Client: The target is the phosphoserine phosphatase RsbU N-terminal domain-containing protein from Actinomycetes: MTGLDDLTRDYRAAFLRYLPRREEAPLHHGYEIGRTAFIDGLSMLELARVHHEVFLEVLRDVSSEDLPKVATAASEFFLEVLATYDMAQRGFHERA

The starting antibody Fv, numbered sequentially along each chain, is: VH: QVQLQESGPGLVKPSETLSLTCTVSGFSIKYGHWHWVRQAPGKGLEWLGVIDYYGLSVYNTPFTSRLTISVDTSKNQFSLKLSSVTAADTAVYYCARGPPSRGFHWGQGTLVTVSS VL: EIVLTQSPDFQSVTPKEKVTITCRASQSVLSLLHWYQQKPDQSPKLLIKHASESASGIPSRFSGSGSGTDFTLTINSLEAEDAATYYCQQSSSFPYTFGQGTKLEIK

In silico complex, binder last:
Amino acid sequence: MTGLDDLTRDYRAAFLRYLPRREEAPLHHGYEIGRTAFIDGLSMLELARVHHEVFLEVLRDVSSEDLPKVATAASEFFLEVLATYDMAQRGFHERA
Amino acid sequence: QVQLQESGPGLVKPSETLSLTCTVSGFSIKYGHWHWVRQAPGKGLEWLGVIDYYGLSVYNTPFTSRLTISVDTSKNQFSLKLSSVTAADTAVYYCARGPPSRGFHWGQGTLVTVSS
Amino acid sequence: EIVLTQSPDFQSVTPKEKVTITCRASQSVLSLLHWYQQKPDQSPKLLIKHASESASGIPSRFSGSGSGTDFTLTINSLEAEDAATYYCQQSSSFPYTFGQGTKLEIK
């Protein structure tokens, strides 16, 4: 219940830190968010909803000139968040 | 900066197991994804697999039955075991670090020769 | 598996000339395409990440472009030390794959 609100808050903080400089520390924080969510049994769709909500908030203040850069950074961050889910799915197929 | 150093025997007999260790320094193995890549003499680069510090791994399809990648977080190391080797497994073996959205930072490489 | 095909396989080049190396992916890799330089007896060195972003410490004569399936590495004024083999690599989908390599030699 409150876990999804905590997730969204943590996601937003790491996402906003990543966008301006695309530095490794905030990106790694995105990885840890995704890893924690995976261990806790959160669905990929719930993660995608969190990403969607945070991204829409950011887009309201982004100029059309900056949009391609922000969209690229958002995509990079989300891929990092999903990394554990992707590895787990492929590991499952290899064991099968 | 992150430093990666491969270590292990340079010569392995056919049918035996090739075993290598990558020692990570200047960075915690908890941060990032840890890869093995090899390059046969005069040939291109071949990705073998990846592991994270939790032990979750993905192997390239031809190697799923012979390859094991493992992590030892207490030693800040990850390792490779390739069983049932043949001369075709002779290569320079590289360890590397790279999150999904970025390119690799490579170790120095170590030549492993499979020969009688 | 995503196949990366580089062109050309080999090129002999005069210093100061512009060199273009291409990498074509068998399916879209978005912008998750990276370029490496490898000199003899050395490990690969990251030049360009995310199709177009220069790695730290890379000379400005190296640039990358493209997205989706078609990517280009450009060397805008070749120097003698640029003689090497160049590889593209995708990180969009497991297994990660590399192009077959492009060897550049200096005339």

Consultant: Every structure and effect on binding here comes from computation rather than experiment.

Client: How do heavy H33R and light S93E affect binding?

Consultant: Predicted binding improves greatly, making this candidate the running best. Heavy R33 keeps the histidine's packing against target Y31 and adds a salt bridge to target E80. Light E93 loses the serine's hydrogen bond to target R90. The long, positive arginine is the likelier source of the gain, though the substitutions come together.

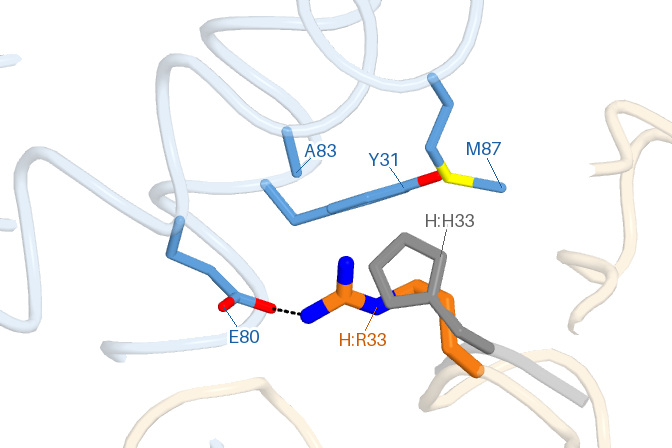
Heavy H33R is shown with the old side chain gray, the new one orange, and target Y31, E80, A83 and M87 blue. Throughout, dashed lines are the polar contacts of just the one model drawn; the description keeps to bonds found in a majority of the models.

Client: Is the candidate with heavy Y31Q and light H50K predicted to be the better binder?

Consultant: No, it is predicted comparable, so neither is kept. Heavy Q31 still rests against target H28 and adds a backbone hydrogen bond. Light K50 trades a hydrogen bond to target E76 for a salt bridge, but its charge lies near target R22, which may cancel the benefit.

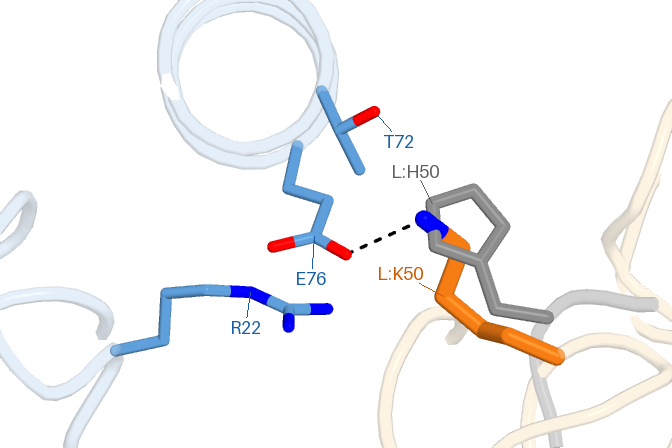
Light H50K is shown with target R22, T72 and E76.

Client: Do heavy R33K and heavy D52I enhance affinity over the running best?

Consultant: No, predicted affinity is sharply diminished. Heavy R33 bridges to target E80, and heavy D52 hydrogen-bonds to target Y31. Lysine has less reach and isoleucine's side chain cannot hydrogen-bond, so both links may suffer, but the candidate cannot be placed reliably.

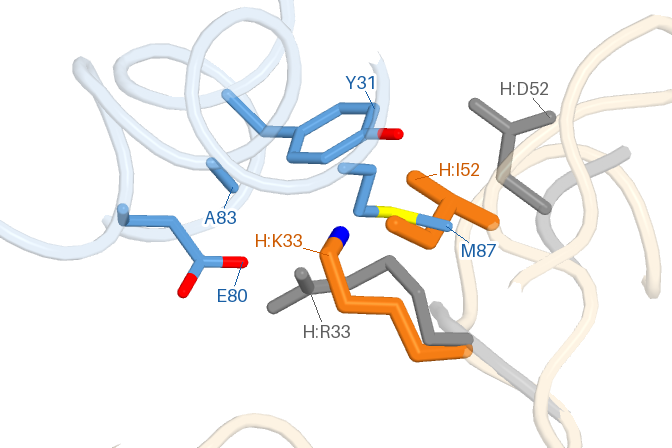
Heavy R33K and D52I are laid onto the earlier pose beside target Y31, E80 and M87.

Client: Does binding rise after heavy R33I and light F94E?

Consultant: No, it is predicted to fall steeply, with no trustworthy pose. Isoleucine cannot replace the salt bridge to target E80. Light F94 lies against target D86, M87 and R90, where glutamate would remove a ring and bring negative charge near an aspartate. Either substitution could be responsible.

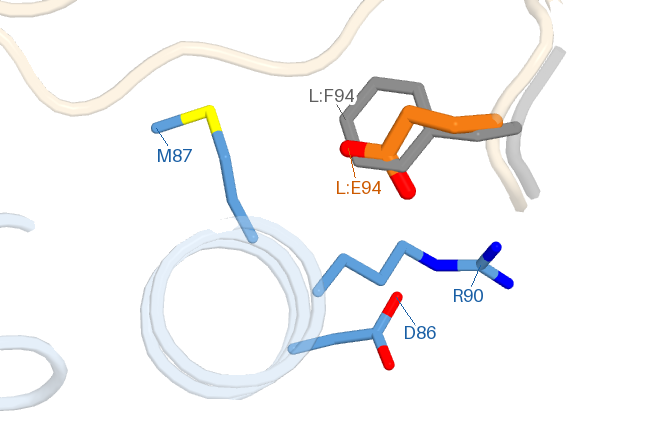
Light F94E is shown with target D86, M87 and R90.

Client: What is the effect of heavy D52M with light H50Y?

Consultant: Modelled binding suffers badly, and the antibody docks differently. Heavy position 52 gives up its hydrogen bond to target Y31 and meets target R22. Light position 50 leaves target E76, its tyrosine hydrogen-bonding to target E24 and touching target H28. The larger side chains may not fit the original arrangement.

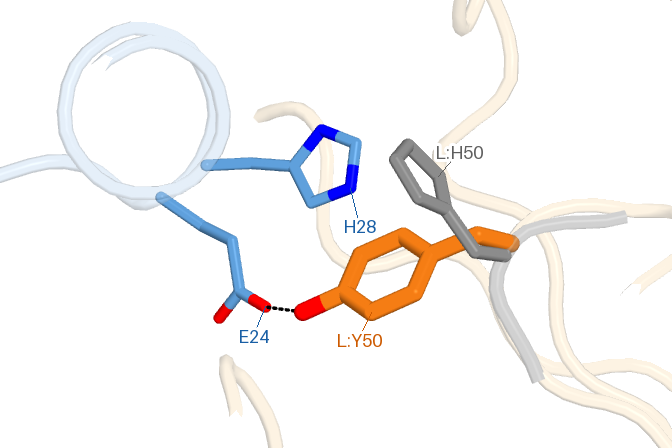
Light H50Y is shown near target E24 and H28, with the old binder laid onto the new pose.

Client: Are heavy R33E and heavy Y53R predicted to make a better binder?

Consultant: No, a far worse one is predicted, and its placement is uncertain. Reversing the charge at heavy 33 plausibly turns attraction to target E80 into repulsion. Heavy Y53 only grazes target E32, and what arginine does there is unclear.

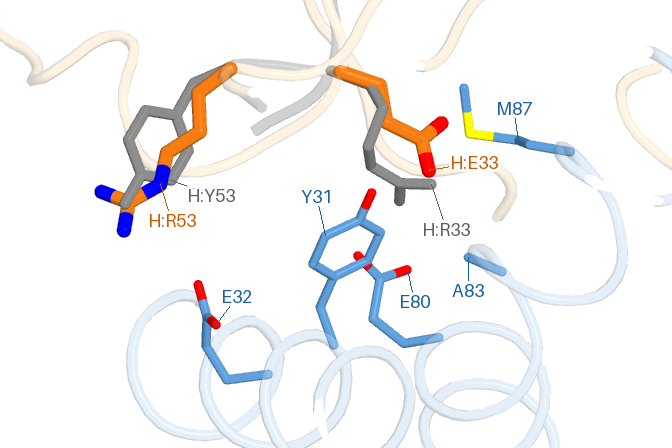
Heavy R33E and Y53R are laid onto the earlier pose beside target Y31, E32 and E80.

Client: Does the candidate with heavy P99L and heavy S101Y show enhanced affinity?

Consultant: Yes, predicted affinity is enhanced, and it becomes the running best. Where serine touches only target E76, heavy Y101 also reaches target L79 and hydrogen-bonds to target E80. Heavy L99 merely brushes target L27 and E80, whereas proline packs against the former. Heavy F27 and K30 also gain contacts, so credit is hard to assign.

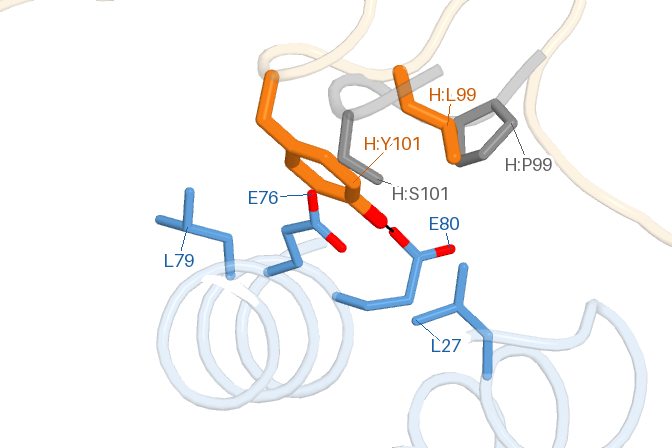
Heavy S101Y and P99L are shown with target L27, E76, L79 and E80.

Client: Does binding rise with heavy I51T and heavy Y54T?

Consultant: No, computed binding stays flat, and the running best stands. Heavy T51 makes only a faint new contact with target M87. Heavy T54 keeps target R35 but loses the tyrosine's packing on target Y31 and hydrogen bond to target E32. Heavy Y53 takes over that bond, perhaps compensating.

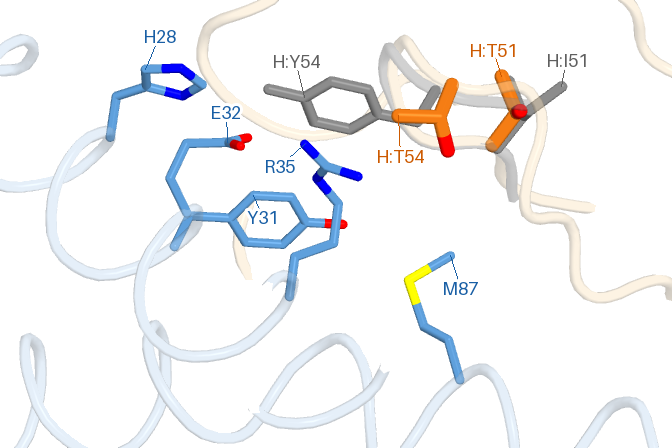
Heavy Y54T and I51T are shown with target Y31, E32, R35 and M87.

Client: How does binding respond to heavy Y31H and heavy V58I?

Consultant: It is predicted to suffer. Heavy Y31 now spans target E24, A25 and H28, while the smaller histidine keeps only the last. Heavy I58 meets target M87 and R90 as valine does, but light F94 loses its backbone hydrogen bond to that arginine. Lost coverage or crowding could each contribute.

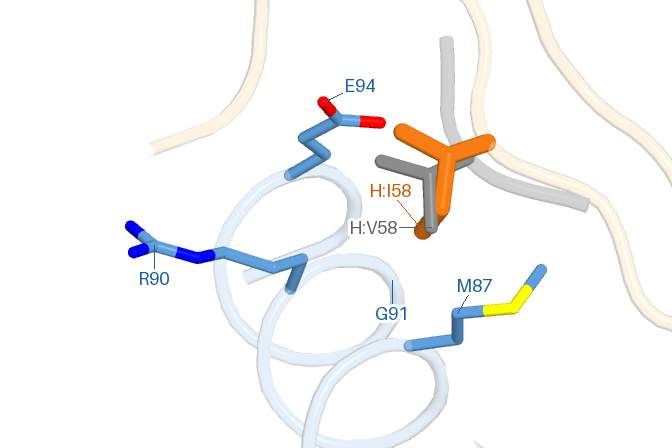
Heavy V58I is shown with target M87, R90, G91 and E94.

Client: Is a better binder expected from heavy R97S and heavy L99I?

Consultant: No, a comparable one is expected, so neither is kept. Heavy S97 loses the salt bridge to target E24. Heavy I99 settles more firmly against target E80, while heavy Y101 loses its hydrogen bond there. The bridge may be dispensable, or the new packing may offset its loss.

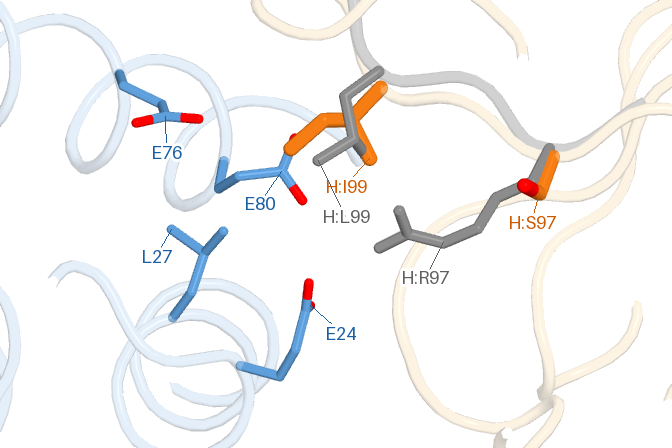
Heavy L99I and R97S are shown with target E24, L27, E76 and E80.

Client: Is affinity enhanced by heavy D52M with heavy R97K?

Consultant: No, predicted affinity is greatly diminished, and no dependable pose emerges. Lysine retains the charge that pairs with target E24, but methionine gives up the carboxylate that bonds to target Y31. Every candidate replacing heavy D52 fares far worse, which implicates that position without isolating it.

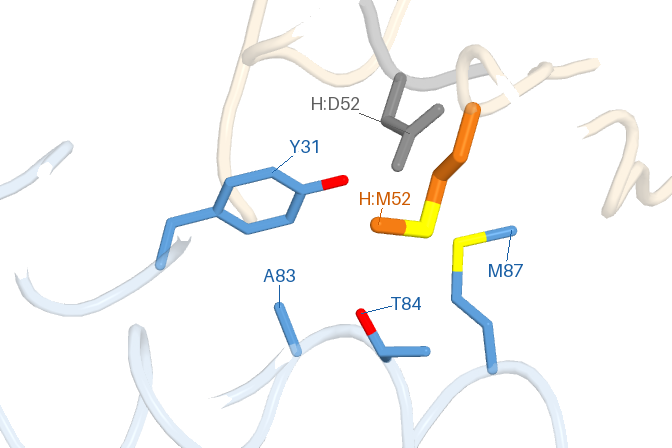
Heavy D52M is shown with target Y31, A83, T84 and M87.

Client: Does binding go up after heavy Y31K and heavy R97S?

Consultant: No, modelled binding falls, and the pose shifts. Heavy K31 exchanges the tyrosine's broad packing for a backbone hydrogen bond to target H28 and contact with target E32. Heavy S97 again loses target E24. Since that serine is tolerated alongside heavy L99I, suspicion falls on the lysine or the combination.

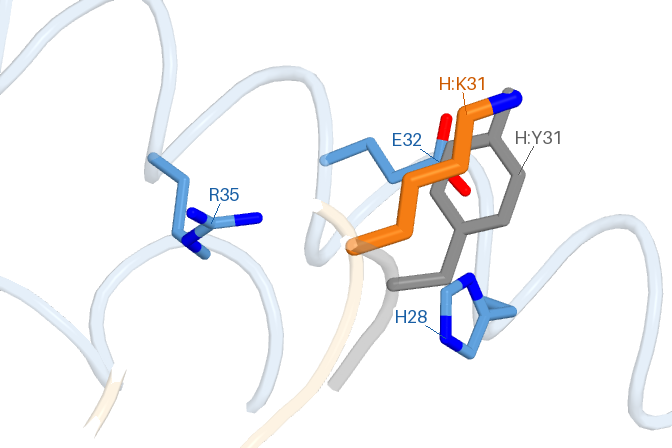
Heavy Y31K is shown near target H28, E32 and R35, with the old binder laid onto the new pose.

Client: What do heavy Y101S and light S54L do to binding?

Consultant: Predicted binding improves, and both enter the running best. The restored heavy S101 touches only target E76, giving up target L79 and E80. Meanwhile heavy R102 regains target L27, light L32 regains target L79, and light H50 again hydrogen-bonds to target E76. Light 54 has no lasting target contact as either residue. Serine may give its neighbours room, but the opposite substitution also belongs to an improved candidate, so the contacts do not settle the cause.

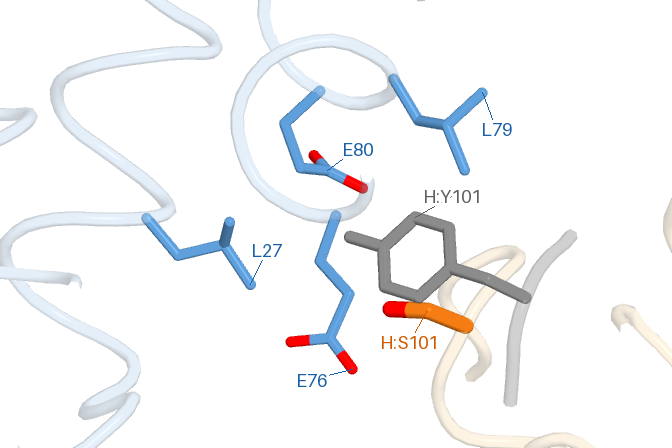
Heavy Y101S is shown with target L27, E76, L79 and E80.

Client: Is the candidate with heavy Y54R and light F94Y predicted to bind better?

Consultant: No, it is predicted worse. Heavy R54 loses the hydrogen bond to target E32 and puts positive charge beside target R35, a likely repulsion. Light Y94 still lies against target M87 and R90, but loses target D86 and the backbone hydrogen bond to target R90.

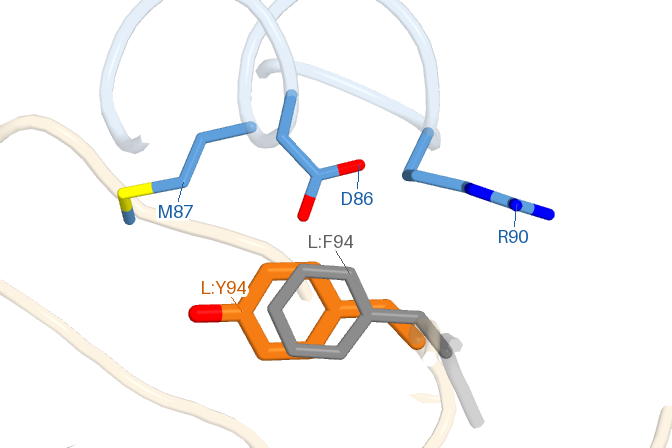
Light F94Y is shown with target D86, M87 and R90.

Client: Do light L30F and light F94Y enhance affinity over the running best?

Consultant: No, predicted affinity is comparable, and neither is kept. Light 30 makes no steady contact before or after, and light Y94 here preserves all the phenylalanine's contacts. Tyrosine therefore seems acceptable, which points toward heavy Y54R as the previous candidate's problem.

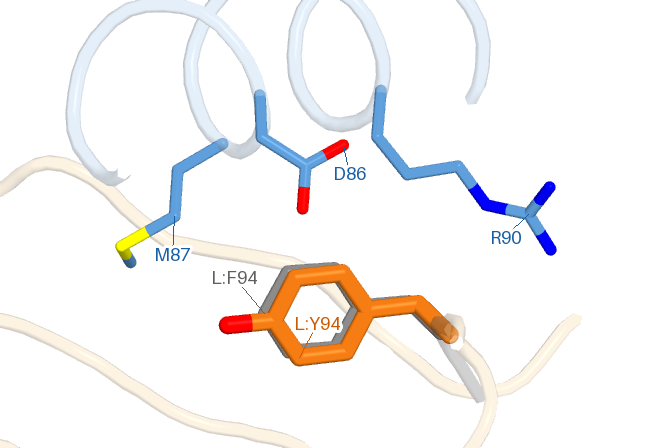
Light F94Y appears beside target D86, M87 and R90.

Client: Which design is best overall?

Consultant: The one carrying heavy H33R and P99L with light S54L and S93E. It has a confidently modelled interface and is predicted to bind far better than the start: VH: QVQLQESGPGLVKPSETLSLTCTVSGFSIKYGRWHWVRQAPGKGLEWLGVIDYYGLSVYNTPFTSRLTISVDTSKNQFSLKLSSVTAADTAVYYCARGLPSRGFHWGQGTLVTVSS VL: EIVLTQSPDFQSVTPKEKVTITCRASQSVLSLLHWYQQKPDQSPKLLIKHASELASGIPSRFSGSGSGTDFTLTINSLEAEDAATYYCQQSSEFPYTFGQGTKLEIK

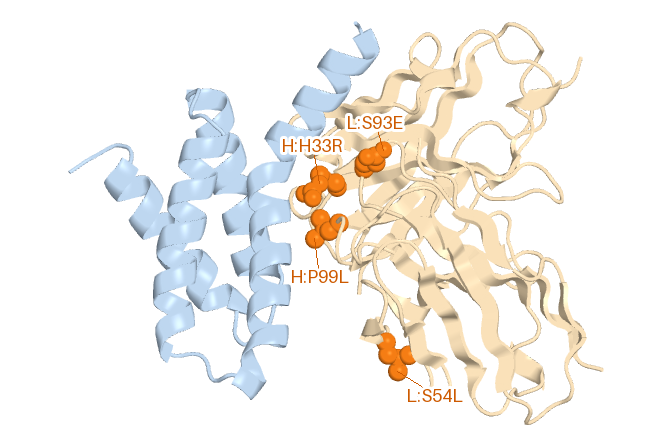
The final complex shows the target in pale blue, the binder in pale orange, and side chains differing from the start as orange spheres.

Client: What does this target want from a binder?

Consultant: The predictions favor arginine at heavy 33, pairing with target E80, and aspartate at heavy 52, hydrogen-bonding to target Y31. They favor hydrophobic cover around target M87 from heavy L56, heavy V58 and an aromatic ring at light 94. Tyrosine suits heavy 54, beside target E32 and R35, and heavy 31, against target H28, though threonine and glutamine respectively appear tolerable. Heavy R97 and R102 supply positive charge for target E24, while heavy S101 and light H50 meet target E76.

Because the substitutions come in pairs, each preference is an inference. The predictions argue most strongly against replacing heavy R33 or D52, and more tentatively against positive charge beside target R35 or histidine or lysine at heavy 31.